# A minibinder against bacterial methionine–tRNA ligase

This site on bacterial methionine–tRNA ligase poses a problem of mixed chemistry. Lysine-rich and methionine-bearing loops lie beside strands that carry basic, acidic and nonpolar side chains, so a binder has to accommodate charged and greasy groups within a small area.

Target sequence: MKSLDADKKASKTTNSTSEAAPEKEEVIDFSKVKVEPLFEEFVDFDTFSKSDFRAVKVKACEAVKKSKKLLQFTLDDGTGTDRTILSGIHAYYEPEELVGKTLIAITNLPPRAMMGIESCGMLLSAIHEEEGEEKLHLLMVDNHIPAGAKLY

The starting design is an 89-residue minibinder that meets the site with its second and third helices.

Starting sequence: SLDEELVEAAYEYLKELAEALLENAETEKEFGKGLDLLEAAYKAIVAAYEEVDPELAEKVSDKLEEVLDDAIDAYERGLRRGKWPVEFQ

Predicted structure:
Amino acid sequence: MKSLDADKKASKTTNSTSEAAPEKEEVIDFSKVKVEPLFEEFVDFDTFSKSDFRAVKVKACEAVKKSKKLLQFTLDDGTGTDRTILSGIHAYYEPEELVGKTLIAITNLPPRAMMGIESCGMLLSAIHEEEGEEKLHLLMVDNHIPAGAKLY
Amino acid sequence: SLDEELVEAAYEYLKELAEALLENAETEKEFGKGLDLLEAAYKAIVAAYEEVDPELAEKVSDKLEEVLDDAIDAYERGLRRGKWPVEFQ
């Protein structure tokens, strides 16, 4: 009976979550990629280990009303208290695509007010240049990683 | 109009202050202190206008936030590159 198949087909067709946009639809020509040179000085392990890097989950994300560049993230950092981080990546991401993602944050930077909103930490991104244009990729990790999982 | 002239004067004042505070910051901490001072100046200017003309204060606030937005963008560029000073736009 085609009605059962049609229901499944219609359900899949109308499932807006199955319309995950193709990642960027861009063709990556790695021969045109430039990255910064590697480090010039070693860092000692005691200094490195003072940074508190965690997996965090995006509970909400919205554009900061009076900014063209800032997104405001409400994050689950595993503590049971929401963490707010602001990041100027609106040119690269829309809020809707970020909700539900698992990201990497440094959690122990001193808080800083941005547009009157206290930002606590920083979301990590990978940066490269392609044909003179800076490209930014927010680090997204496996959703099975729990909020608050520590990176080492 | 007079309102437009006052908004532009406030904008130029805050932009010049941002340049003075931020252009030669040689570390993240120096730049961050400049941002804190810039935010404080922004608030003081808006508060002064709010006491005399709330509608003008809103226009001033909207325009001055462009300066804050550019300063924050410069700060994030410095963080991403690990290099200071950064060009302030």

All structures and outcomes here are computed rather than measured, and experiments might tell a different story. Each variant is built on the best design so far and compared with it.

## The middle of helix 3

What Leu68→Met does to predicted binding is leave it about as it is. The binder's leucine rests against target Met115, and methionine does the same, while binder Tyr75 loses its contact with target Met114. Either nonpolar side chain appears to serve here, and the starting design stays in place.

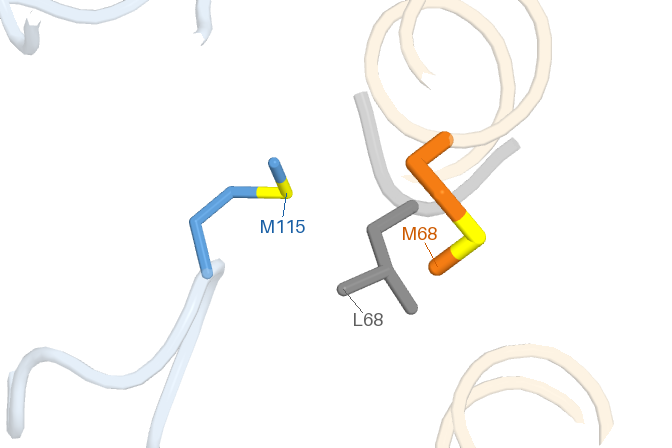
Leu68→Met beside target Met115, with the old side chain in gray, the new one in orange and the target in blue. Only one of the repeated predictions is pictured each time, with dashes for its possible hydrogen bonds; the discussion ignores those that don't recur across predictions.

As a result of Asp73→Tyr, predicted affinity holds roughly steady. Tyrosine lies against target Lys69, as aspartate does, and adds a hydrogen bond to target Glu134. Elsewhere, the salt bridge from binder Glu28 to target Arg112 disappears. Gain and loss may offset each other, and the mutation is not kept.

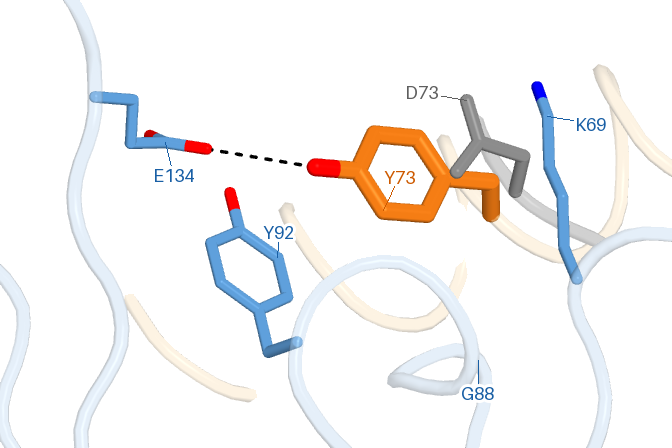
Asp73→Tyr with target Lys69, Gly88, Tyr92 and Glu134.

The binder with Ile72→Tyr is expected to bind the target about as avidly as the best design so far. Isoleucine sits against target Leu70 and Met114. Tyrosine keeps Met114 but trades Leu70 for Met115, and also hydrogen-bonds to the Met115 backbone. Target Arg112 gains a contact with binder Leu35 and loses its bridge to binder Glu28. This looks like an even exchange, and Ile72 stays.

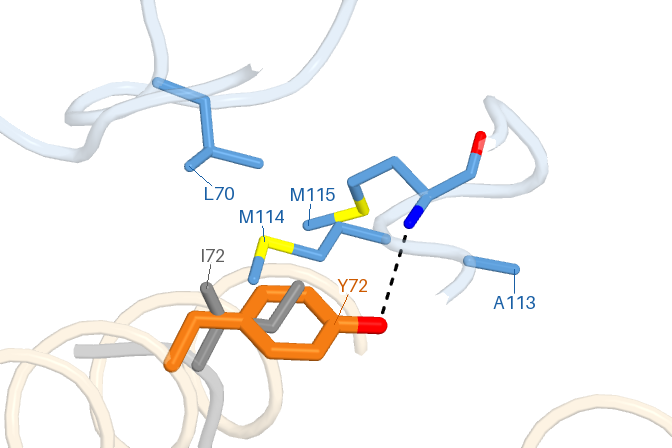
Ile72→Tyr with target Leu70, Ala113, Met114 and Met115.

All told, the Tyr75→Glu variant is predicted to bind the target more weakly. The binder's tyrosine hydrogen-bonds to target Arg112 and lies against both Arg112 and Met114. Glutamate still touches the arginine and forms a salt bridge with it, but no longer reaches the methionine. A charge pair apparently cannot replace the broad surface of the ring, so Tyr75 is retained.

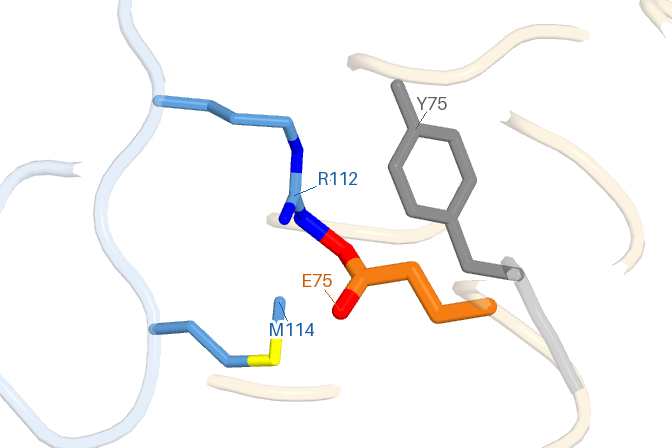
Tyr75→Glu with target Arg112 and Met114.

## Toward the C-terminal end of helix 3

Consider Arg81→His, which improves predicted binding. The binder's arginine forms a salt bridge with target Glu36, whereas histidine hydrogen-bonds to both Glu36 and Glu134 of the target. The compact ring may fit between these acids better than a long, flexible cation, although the Glu134 bond does not persist in the final model. His81 is carried forward in the new best design so far.

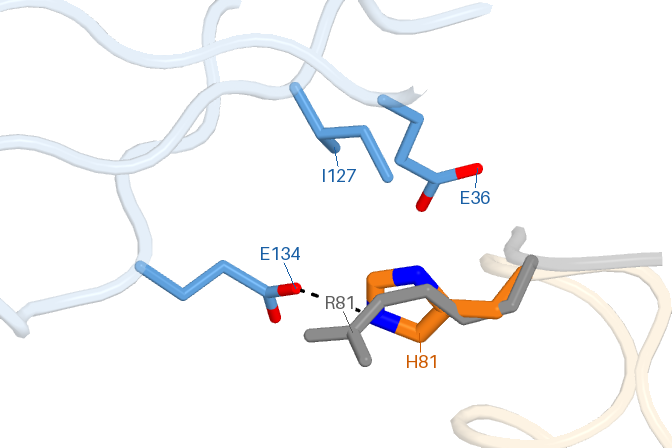
Arg81→His with target Glu36, Ile127 and Glu134.

What Tyr75→Asp/Glu76→Trp does to modelled binding is weaken it greatly. Asp75 forms a salt bridge with target Arg112 but gives up the ring's packing against Arg112 and Met114. Trp76 spreads over target Leu70, Leu86, Ser87, Gly88 and Met122, at the cost of glutamate's hydrogen bond to the Gly88 backbone. Binder Leu79 gains contact with target Met122, yet binder Gly32 and Asp36 both release Arg112, and binder Asp69 leaves target Met115.

Removing the tyrosine plausibly contributes, given the Glu75 result, but the effects of the two mutations cannot be separated. Neither is kept.

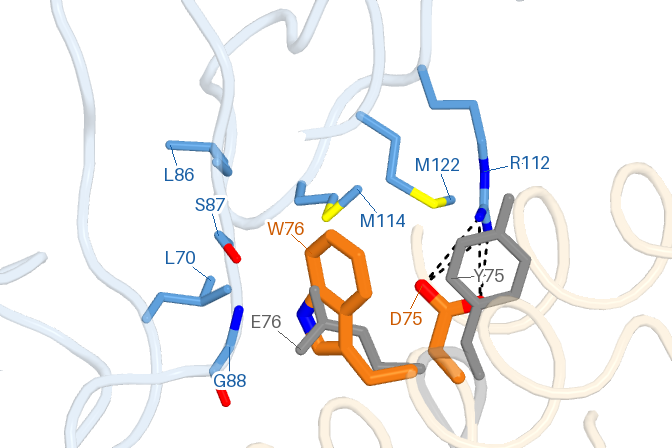
Tyr75→Asp/Glu76→Trp with target Leu70, Leu86, Ser87, Gly88, Arg112, Met114 and Met122.

## Facing the target's lysine loop

As a result of Glu65→Phe, computed affinity increases. The binder's glutamate touches target Lys66 without forming a salt bridge. Phenylalanine keeps that contact and extends to target Ser67 and Met115, suggesting that a nonpolar ring suits the space between the two loops.

The surroundings shift too. Met115 now meets binder Glu39 and Tyr42 in place of Leu68 and Asp69, while target Arg112 gains binder Leu35 and loses its bridge to Glu28. Phe65 joins His81 in the best design so far.

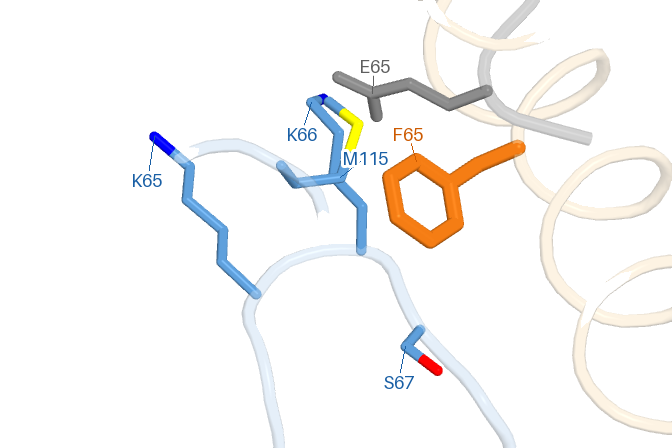
Glu65→Phe with target Lys65, Lys66, Ser67 and Met115.

The binder with Asp69→Trp is expected to bind less avidly than the best design so far. Aspartate nestles against target Ser67 and Lys69, hydrogen-bonding to Ser67 and the backbone of Lys68. Tryptophan instead bonds to the backbone of target Lys65 and touches Val64, Lys66, Ser67, Leu70, Met114 and Ile117.

Binder Leu35, Asp62 and Leu68 gain some packing, but binder Glu58, Ser61 and Asp62 all lose their polar links to target Lys66. The bulky ring seems to disrupt a polar network worth more than the added surface. Asp69 stays.

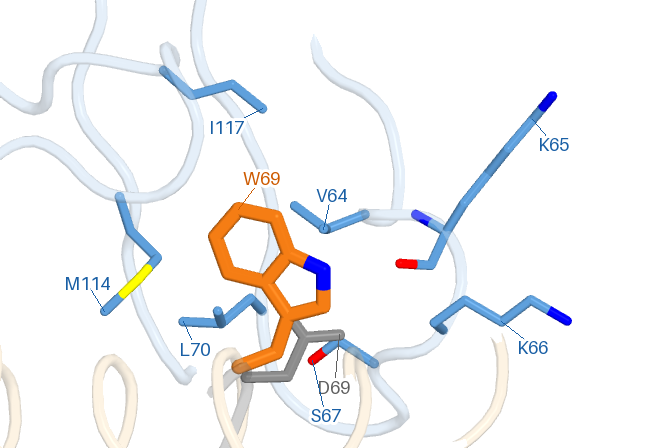
Asp69→Trp, with the old binder laid onto the new pose, among target Val64, Lys65, Lys66, Ser67, Leu70, Met114 and Ile117.

## Around target Arg112, Met115 and Lys69

All told, the Gly32→Asp variant is predicted to bind much as before. Glycine, on binder helix 2, already makes a backbone hydrogen bond to target Arg112. Aspartate preserves it and adds packing and a salt bridge with the same arginine. The contacts do not explain why this brings no benefit, and Gly32 remains.

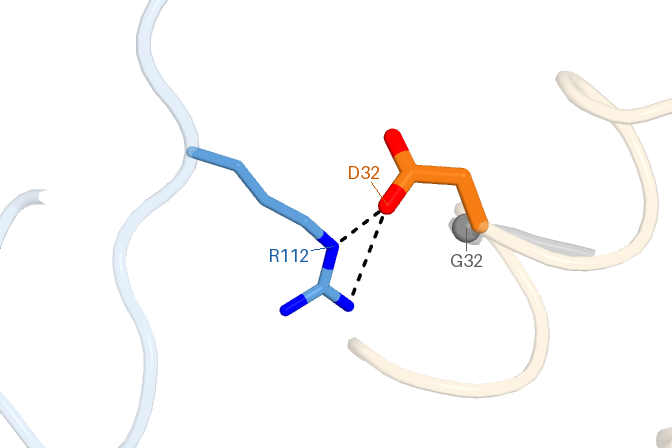
Gly32→Asp beside target Arg112.

Consider Leu68→Met/Asp73→Val, which improves modelled binding. In this background the binder's Leu68 only grazes target Met115, and methionine restores close contact. Valine replaces aspartate's salt bridge to target Lys69 with packing against that lysine.

Binder Asp69 gains a hydrogen bond to the Lys69 backbone, and binder Tyr75 one to target Arg112. Binder Ser61 moves from hydrogen-bonding with target Lys66 to simply touching it, while binder Leu35 and Arg80 lose their links to target Arg112 and Glu134, respectively. Met68 alone makes little difference in the starting design, but that design lacks Phe65, so neither mutation can take sole credit. Both are carried forward.

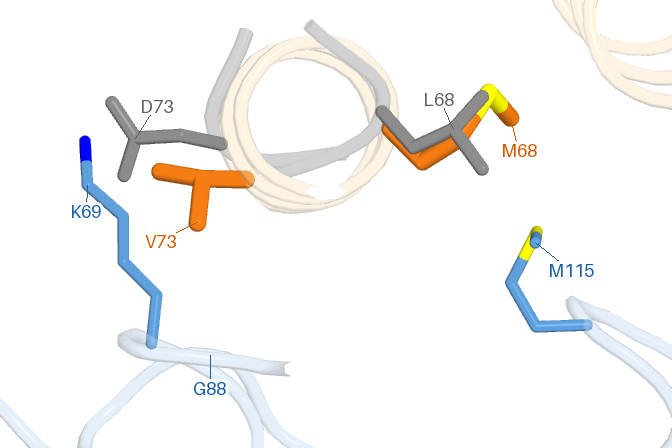
Leu68→Met/Asp73→Val with target Lys69, Gly88 and Met115.

## Around target Lys66 and neighbouring surfaces

What Ser61→Gly/Arg77→Lys does to predicted binding is leave it essentially unchanged. Glycine gives up most of serine's contact with target Lys66. Further along helix 3, lysine scarcely reaches target Glu134, with which arginine forms a salt bridge. Both contacts seem dispensable, at least when changed together, and the pair is not adopted.

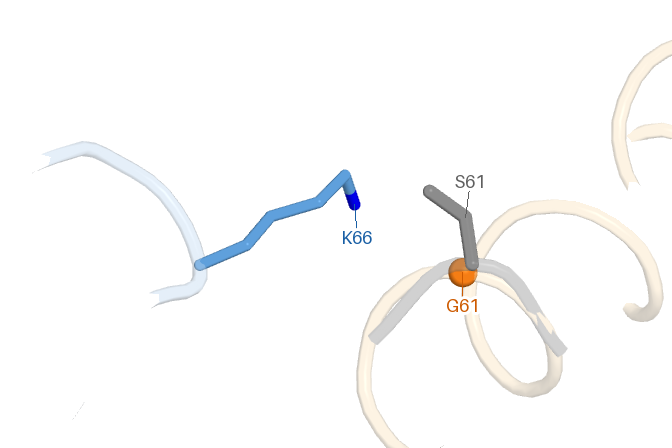
Ser61→Gly beside target Lys66.

As a result of Asp62→Glu, computed affinity stays about level. The longer acid loses the salt bridge to target Lys66, while binder Ser61 regains a hydrogen bond to that lysine. The flexible lysine may simply change partners at little cost. Asp62 is retained.

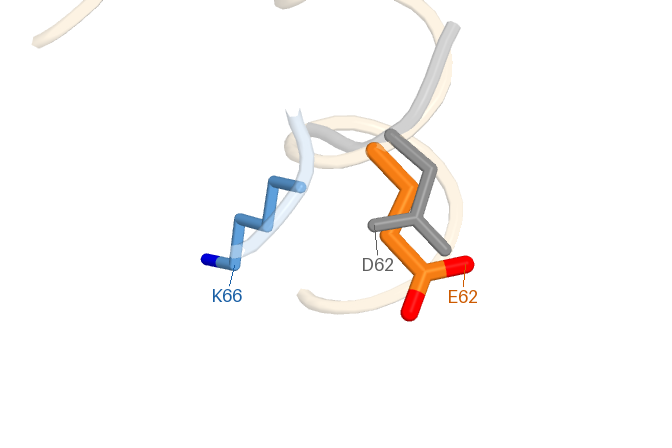
Asp62→Glu beside target Lys66.

The binder with Tyr42→Arg is expected to bind far less avidly than the best design so far. Tyrosine reaches from helix 2 to cover target Met115, whereas arginine finds no stable partner on the target. Binder Glu39 loses its hydrogen bond to the Met115 backbone, and binder Ser61 and Phe65 lose contact with target Lys66 and Ser67, respectively, although binder Glu28 regains its bridge to Arg112.

The ring probably helps seat both target loops, and a positive charge may be unwelcome beside a methionine and a run of lysines. Tyr42 stays.

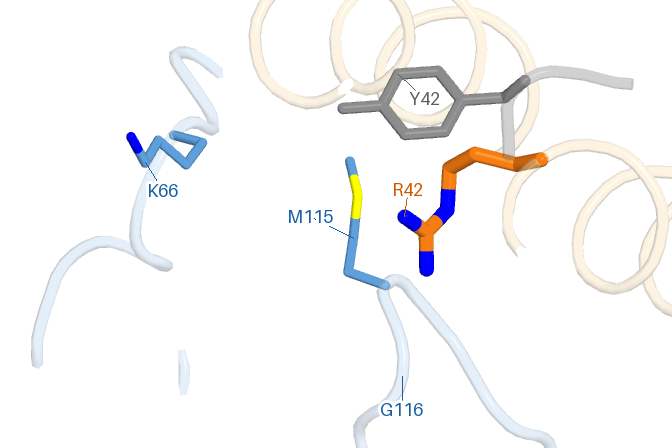
Tyr42→Arg with target Lys66, Met115 and Gly116.

## The edges of the helix 3 interface

All told, the Glu58→Asp variant shows about the same predicted binding. The shorter side chain still forms a salt bridge with target Lys66, suggesting that the exact reach of this acid matters little. Glu58 is left in place.

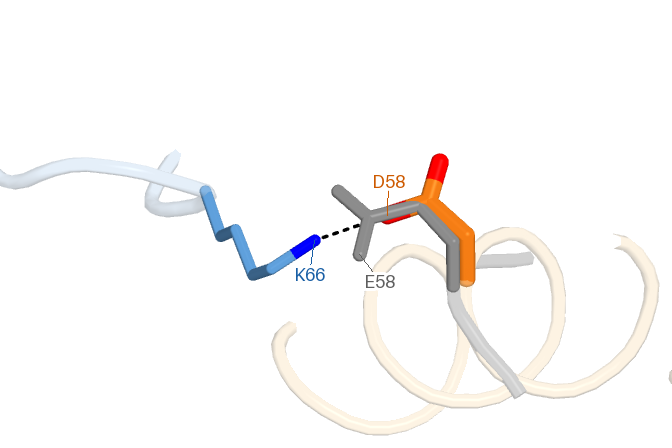
Glu58→Asp beside target Lys66.

Consider Arg80→Ile, which tends to leave modelled binding alone. Both side chains lean on target Ile127. Arginine presumably makes this contact through its hydrocarbon stem, which isoleucine can imitate without a charge. The mutation is not carried forward.

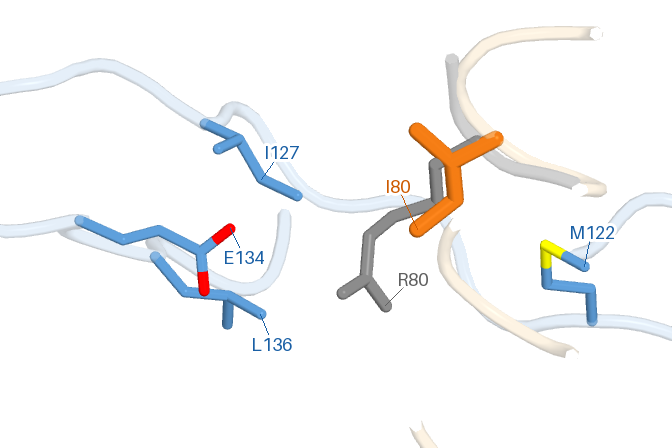
Arg80→Ile with target Met122, Ile127, Glu134 and Leu136.

## The interface as a whole

The best design overall carries Glu65→Phe/Leu68→Met/Asp73→Val/Arg81→His. It is predicted to bind far better than the starting design, and its interface is modelled with confidence.

Final sequence: SLDEELVEAAYEYLKELAEALLENAETEKEFGKGLDLLEAAYKAIVAAYEEVDPELAEKVSDKLFEVMDDAIVAYERGLRHGKWPVEFQ

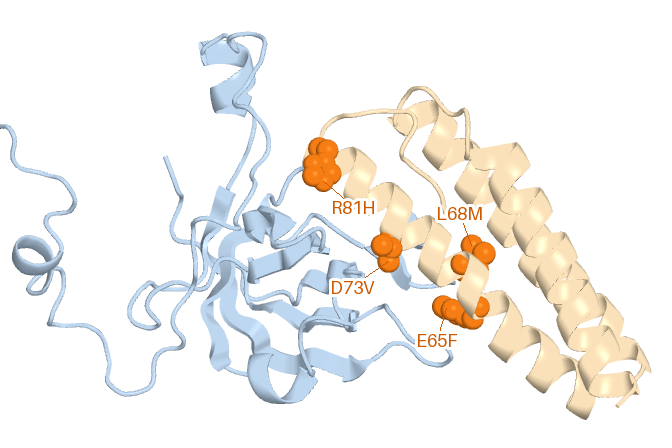
The final complex, with the target in pale blue, the binder in pale orange and the side chains that differ from the start as orange spheres.

The predictions favor a binder that surrounds target Met115 with aromatic and nonpolar side chains: Tyr42, Phe65 and Met68, the last favored in combination with Val73 against target Lys69. They also favor tyrosine at binder position 75 against target Arg112, a small hydrogen-bonding acid at 69 against the lysine loop, and histidine over arginine at 81 near target Glu36. Binder positions 32, 58, 61, 62, 72, 77 and 80 tolerate the substitutions tried without clear gain.

The changes to avoid, on these predictions, are replacing either interface tyrosine with a charged residue and putting a bulky ring at position 69. Tryptophan at 76 is suspect, though untested alone. An extra salt bridge does not by itself improve predicted binding, and added packing appears most useful when it leaves the hydrogen bonds to the target's loops intact.